A lone lysine stands out on one face of the DUF1330 domain-containing protein from Roseovarius, the only positive charge in a site where helical residues meet largely nonpolar strands. This protein is our target, and the binder is a nanobody (VHH).

Target sequence: MGARAPHTASQPHQRLKKEVSMSTVMLSQITVKDPEKFQDYLGKSKSVAGRYGAELLYAGQVQDVLHGTPVAHRMIVMVRFPDRAALRGWFDDPEYKAIVPLREAASDQVLVAYSDAS

Starting nanobody: QVQLQESGGGLVQAGGSLRLSCAASGRTLGIFGAGWFRQAPGKEREFVAAINILINFTKYVDSVKGRFTISRDNSKNTVYLEMNSLKPEDTAVYYCGANNDPDAPLERPDEFDYWGQGTQVTVSS

In silico complex, binder last:
């Protein structure tokens, strides 16, 4: 499928053999207000997102600010979806919308979608 | 893979204290939860305490609340269980568990992907 290996070609890097998988990464920047509700939200959200091929890439807290203005939220969650349509489908899914009140009770979040730079 | 090693168990008189350690090694990236379970002879593993490492959220079974404290050393990949006011009923093999899933409730053994070998805690009356 694209390069079988980690998406790098083993041949000269010409356009012929490169198969670019357009994927979408969602970055959530999060302040947790209620940890127990937030854990419940994560479970419910993951259940819905799984149907859209979502994959957790990273979750973590701000450790240190190396340069520039600090982000407002101290936790990030990065999730990859196969494409923008999958992410949009998840975000608009009635089951996900049903857990939005829990999301808002548990946290303040900014959710932003990013595309590959291809 | 992740390997977990418990230490700090032993024999102690009722009212005494012990501190258990659970050291993780191997590919520990993506471990979001850790917990302690205990098992007396002939019984199933019983939940004792857990911590969601990402959000620093802790849970305890009611019988140990106020006596036991779970904590983590961010720099050492180590989770601790500080046990105070120990009672004979706390006698068990204590197991450390860990999981890769930030959304796990962390109260049942099947929610943990990795387990240590266990350390014996014996509380004499």
């Amino acid at each position: 499928m694209g390069a079988r290996a980690p998406h790098t070609a083993s041949q000269p890097h010409q356009r012929l053999k490169k198969e670019v998988s357009m994927s979408t990464v969602m970055l959530s920047q999060i302040t947790v207000k209620d940890p127990e509700k937030f854990q419940d939200y994560l479970g419910k959200s993951k259940s819905v997102a799984g149907r859209y091929g979502a994959e957790l890439l990273y979750a973590g807290q701000v450790q240190d600010v190396l340069h520039g203005t600090p982000v407002a939220h101290r936790m990030i969650v990065m999730v990859r979806f196969p494409d923008r349509a999958a992410l949009r489908g998840w975000f608009d899914d009635p089951e996900y919308k049903a857990i939005v009140p829990l999301r808002e009770a548990a946290s303040d979040q900014v959710l932003v979608a990013y595309s590959d730079a291809s | 893979q992740v390997q977990l090693q418990e230490s700090g168990g032993g024999l102690v008189q009722a009212g005494g204290s012990l501190r258990l350690s659970c050291a993780a090694s191997g590919r520990t990236l993506g471990i979001f939860g850790a917990g302690w379970f205990r098992q007396a002879p002939g019984k199933e593993r019983e939940f004792v305490a857990a911590i969601n490492i990402l959000i620093n959220f802790t849970k305890y079974v009611d019988s140990v609340k106020g006596r036991f404290t779970i904590s983590r050393d961010n720099s050492k990949n180590t989770v601790y269980l500080e046990m105070n006011s120990l009672k004979p009923e706390d006698t068990a093999v204590y197991y450390c568990g860990a999981n890769n899933d930030p959304d796990a409730p962390l109260e049942r053994p099947d929610e943990f992907d990795y387990w240590g070998q266990g350390t014996q805690v014996t509380v004499s009356s």

All structures here are modelled, and every verdict on binding is predicted from them rather than measured. Numbering runs sequentially along each chain and follows no antibody scheme.

At the start, the target's lysine, K46, forms salt bridges with D101 and D103 of the binder's CDR3. In CDR2, L54 lies against target A59 and M75, I55 against target P35, F38 and M75, and F57 against target P35 and E36. From CDR1, F32 reaches target L56 and A59. Each mutant is made from the running best and compared with it.

The first mutant combines L54H, F57Y and D103E, and it ranks lower than the start. The edits add polarity beside target A59, M75 and P35 and lengthen an acid paired with target K46. No reliable pose emerges, so contacts cannot tell us which edit is responsible.

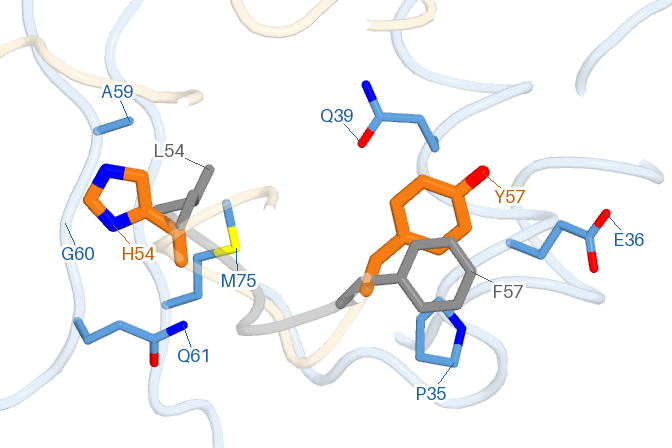
L54H and F57Y near target P35, E36, A59 and M75, with old side chains in gray, new ones in orange and target residues in blue. Throughout, dashed lines are the polar contacts of just the one model drawn; the discussion ignores those that don't recur across predictions.

With A104G alone, predicted affinity is higher. The alanine makes a backbone hydrogen bond to target Q39, whereas the glycine only grazes target Q39 and G43, and binder N52 gains a hydrogen bond to that glutamine. Removing the methyl group may let the loops settle differently against the helix. This mutant becomes the running best.

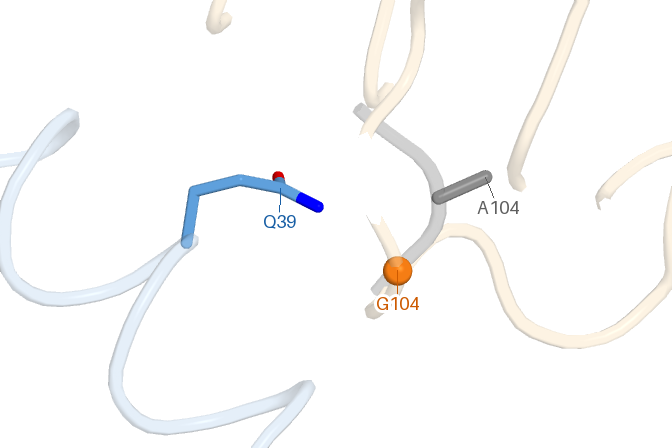
A104G beside target Q39.

L54Y, I55L and L106I together give a far poorer predicted binder. Beforehand, binder L54 and I55 share target M75, and binder L106 rests on target Q39. The mutant cannot be placed with confidence. All the new side chains are substantially hydrophobic, which suggests that shape matters too.

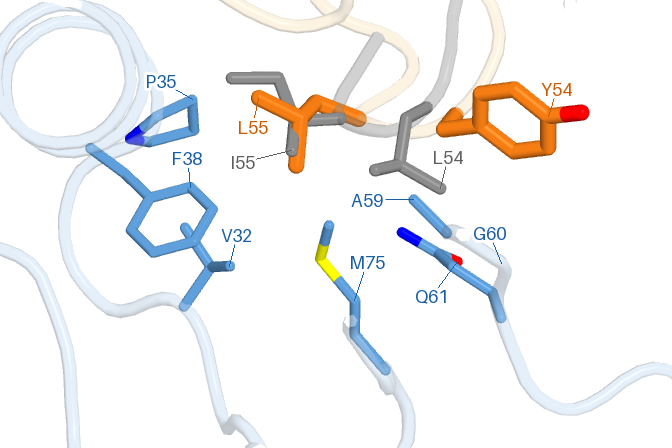
I55L and L54Y among target P35, F38, A59 and M75.

The pair F57Y and D101N ranks higher. Binder Y57 keeps the ring's contacts with target P35, E36 and Q39, a partly polar surface that should suit a hydroxyl. Binder N101 gives up the salt bridge to target K46 and lies against target L56, while binder F32 loosens from target A59. Neither edit can be credited alone, and both join A104G in the running best.

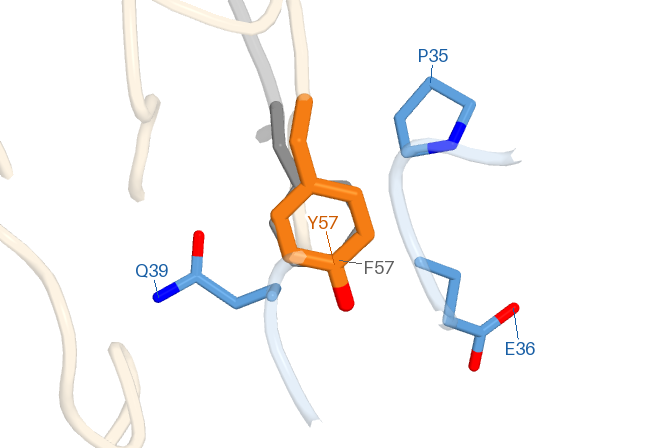
F57Y beside target P35, E36 and Q39.

L54K makes predicted affinity far lower. The leucine covers target A59, G60 and M75; the lysine keeps only A59, along with the backbone hydrogen bond to target Q61. The pose shifts, and although binder N101 now touches target K46, binder D103 loses its salt bridge there. A charged tip seems ill suited to this nonpolar patch of strand.

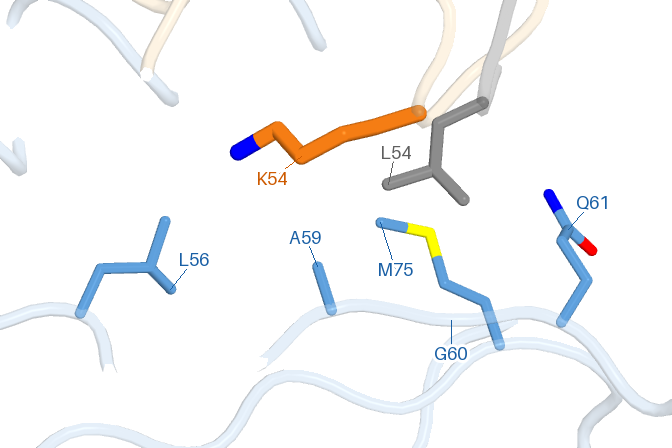
L54K with target L56, A59, G60, Q61 and M75.

The single edit I55F ranks far lower. The isoleucine nestles among target V32, P35, F38, Q39 and M75, between helix and strands. The phenylalanine mutant has no trustworthy pose, so we can only infer that a rigid ring is awkward to fit there.

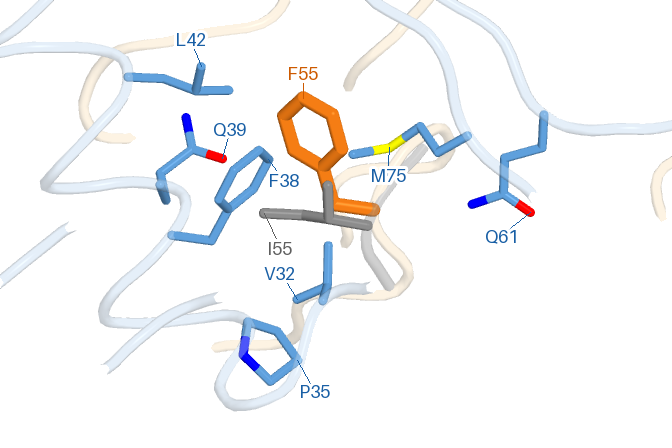
I55F amid target V32, P35, F38, Q39, L42 and M75.

A mutant carrying L54V, D103E and L106F is a far poorer predicted binder. It shortens the side chain on target M75, lengthens the acid at target K46 and enlarges the residue on target Q39. Its placement is too uncertain to separate these effects.

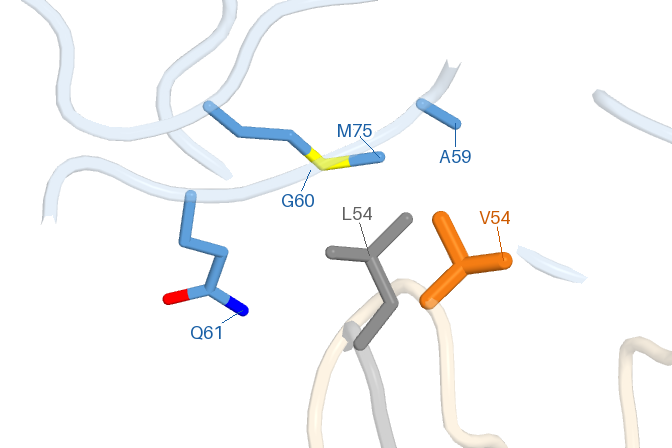
L54V next to target A59, G60, Q61 and M75.

When F32Y accompanies I55F, predicted affinity is lower. Where binder F32 only brushes target A59, Y32 lies on target L56 and A59 and hydrogen bonds to the latter's backbone. In the shifted pose, binder F55 reaches target L42 but leaves target M75. The drop is smaller than with I55F alone, suggesting that the tyrosine partly compensates.

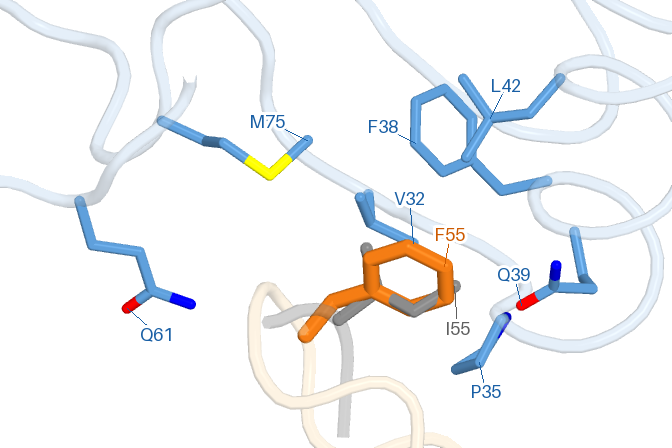
I55F with target P35, F38, L42 and M75 nearby.

Y57N with N101M ranks far lower. One edit removes the ring lying on target P35, E36 and Q39, and the other puts a longer, nonpolar chain near target L56. Losing the ring is a plausible cost, but there is no dependable pose to confirm it.

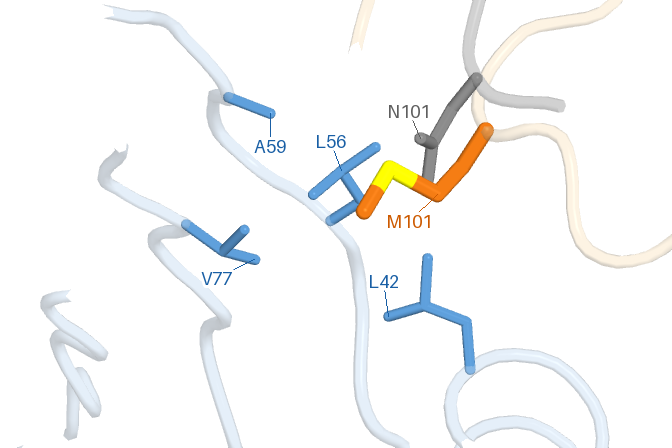
N101M near target L42, L56, A59 and V77.

F32Y, P102F and G104A leave predicted affinity about the same. Binder Y32 again bonds to the backbone of target A59. Whereas binder P102 offers a backbone hydrogen bond to target Q39, F102 reaches a hydrophobic pocket of target F38, L42, A59, M75 and V77. Binder A104 keeps the glycine's bond to target Q39, but as the pose moves, binder I55 leaves target V32 and Q39, and binder D103 loses its backbone bond to target G43. Gains and losses may cancel, and the running best stands.

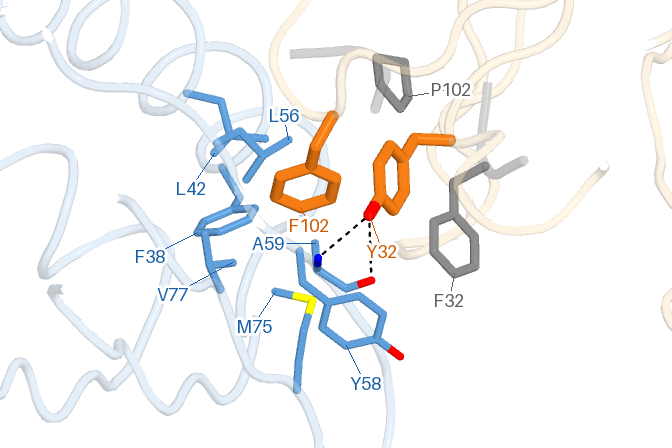
P102F and F32Y by target F38, L42, L56, A59, M75 and V77, with the old binder laid onto the new pose.

For L54E with D103N, predicted affinity is far lower. Binder E54 stays on target A59 and G60 but loses M75, just as the lysine does. Binder N103 preserves the aspartate's contacts except for the salt bridge to target K46, and the pose shifts. Either charge at binder position 54 accompanies a large drop, which points to a need for nonpolar contact, though here the lost salt bridge may contribute.

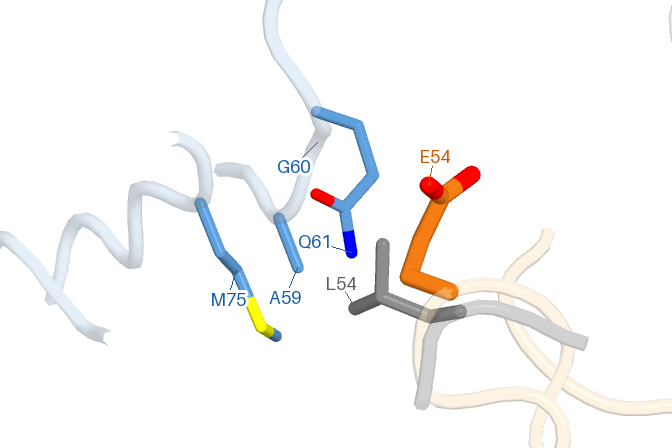
L54E alongside target A59, G60, Q61 and M75.

R108G yields a poorer predicted binder. Neither residue touches the target steadily, so direct contacts do not explain the result. The pose shifts, with binder F32 gaining target A59 and binder I55 losing target V32 and Q39. Perhaps the arginine helps hold CDR3 in shape.

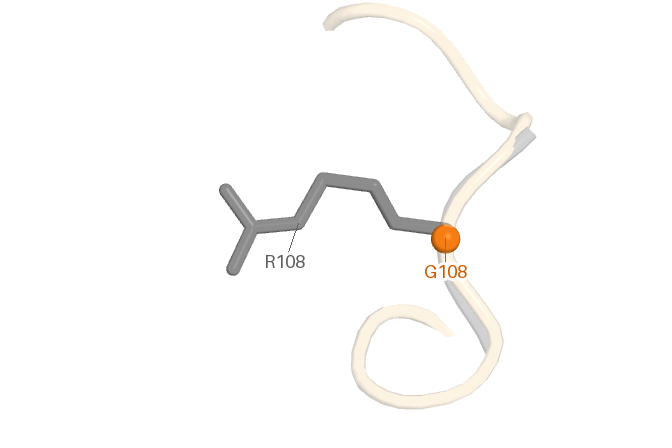
R108G, with the old binder laid onto the new pose and no target residue close enough to draw.

The mutant with F32Y, P102F and D103F ranks higher. Binder Y32 bonds to the backbone of target A59, and binder F102 fills the pocket of target F38, L42, L56, A59, M75 and V77. Binder F103 stays against target L42 and K46 and extends to target V77 and V79, nonpolar residues that the aspartate does not reach.

In the shifted pose, binder E111 takes over the salt bridge to target K46 and binder G104 gains a backbone bond with target L42, while binder I55 loses target V32 and Q39. The adjacent rings probably bury one continuous hydrophobic surface. Because the earlier F32Y and P102F mutant also carries G104A, the comparison does not isolate D103F. All three edits enter the running best.

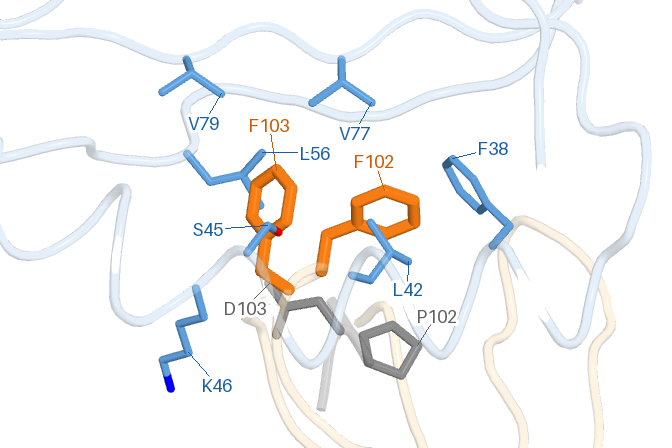
D103F and P102F among target F38, L42, K46, L56, V77 and V79.

On this new background, I55F lowers predicted affinity. The isoleucine touches target F38 and M75, and the ring adds target V32, P35, Q39 and L42. However, binder F102 loses target F38 and M75, and binder N52 loses its hydrogen bond to target Q39. The larger residue appears to gain contacts at its neighbours' expense.

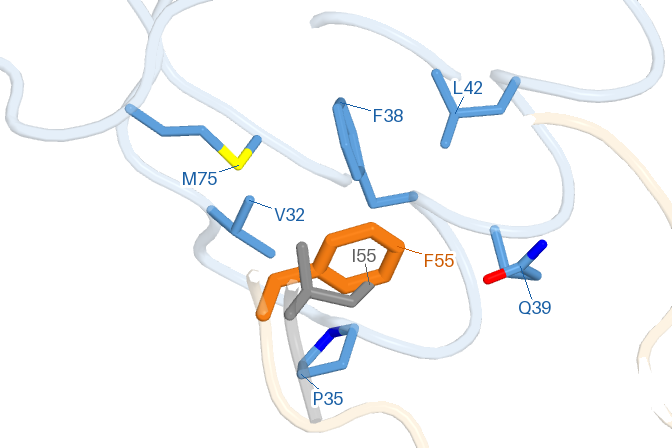
I55F surrounded by target V32, P35, F38, Q39, L42 and M75.

Combining N52F, I55F and N101D gives a poorer predicted binder. Binder F52 touches target Q39 without the asparagine's hydrogen bond, and binder F55 moves off target M75 toward the helix. Binder D101 forms a salt bridge with target K46, which N101 only skims. Meanwhile binder F102 loses target F38, and binder F103 loses target V77 and V79, losses that may outweigh the added charge pair.

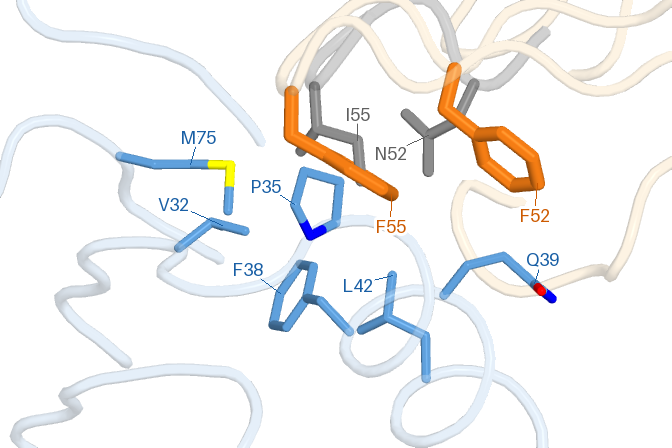
I55F and N52F near target P35, F38, Q39, L42 and M75.

The overall best therefore carries F32Y, F57Y, D101N, P102F, D103F and A104G. It ranks far higher than the start, and its interface is predicted with confidence.

Final nanobody: QVQLQESGGGLVQAGGSLRLSCAASGRTLGIYGAGWFRQAPGKEREFVAAINILINYTKYVDSVKGRFTISRDNSKNTVYLEMNSLKPEDTAVYYCGANNNFFGPLERPDEFDYWGQGTQVTVSS

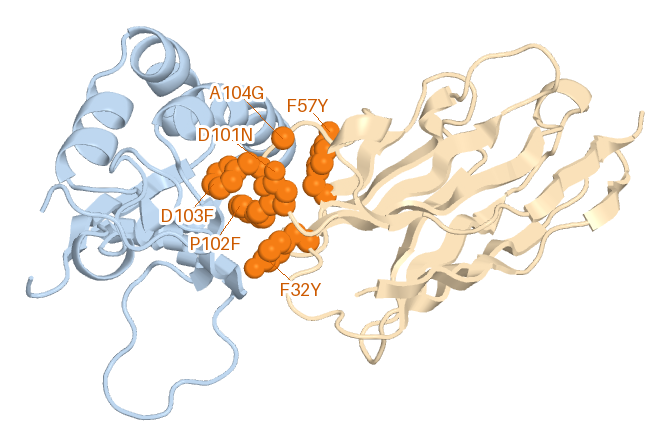
The whole final complex, with the target in pale blue, the binder in pale orange and side chains that differ from the start as orange spheres.

What does this target want from a binder? The predictions favor hydrophobic coverage between its helix and strands, supplied by phenylalanines together at binder positions 102 and 103. In CDR2 they favor leucine at 54 and isoleucine at 55, both on target M75, and an aromatic ring at 57 over target P35 and E36. Around this core, the favored design has binder Y32 bonding to the backbone of target A59, a small, flexible G104 against the helix, N52 bonding to target Q39, and an acid, here E111, paired with target K46.

The predictions argue against a charge at binder position 54, phenylalanine at 55 and glycine at 108. They also caution against judging an edit by its own new contacts, since an extra ring or salt bridge can arrive with poorer packing next door.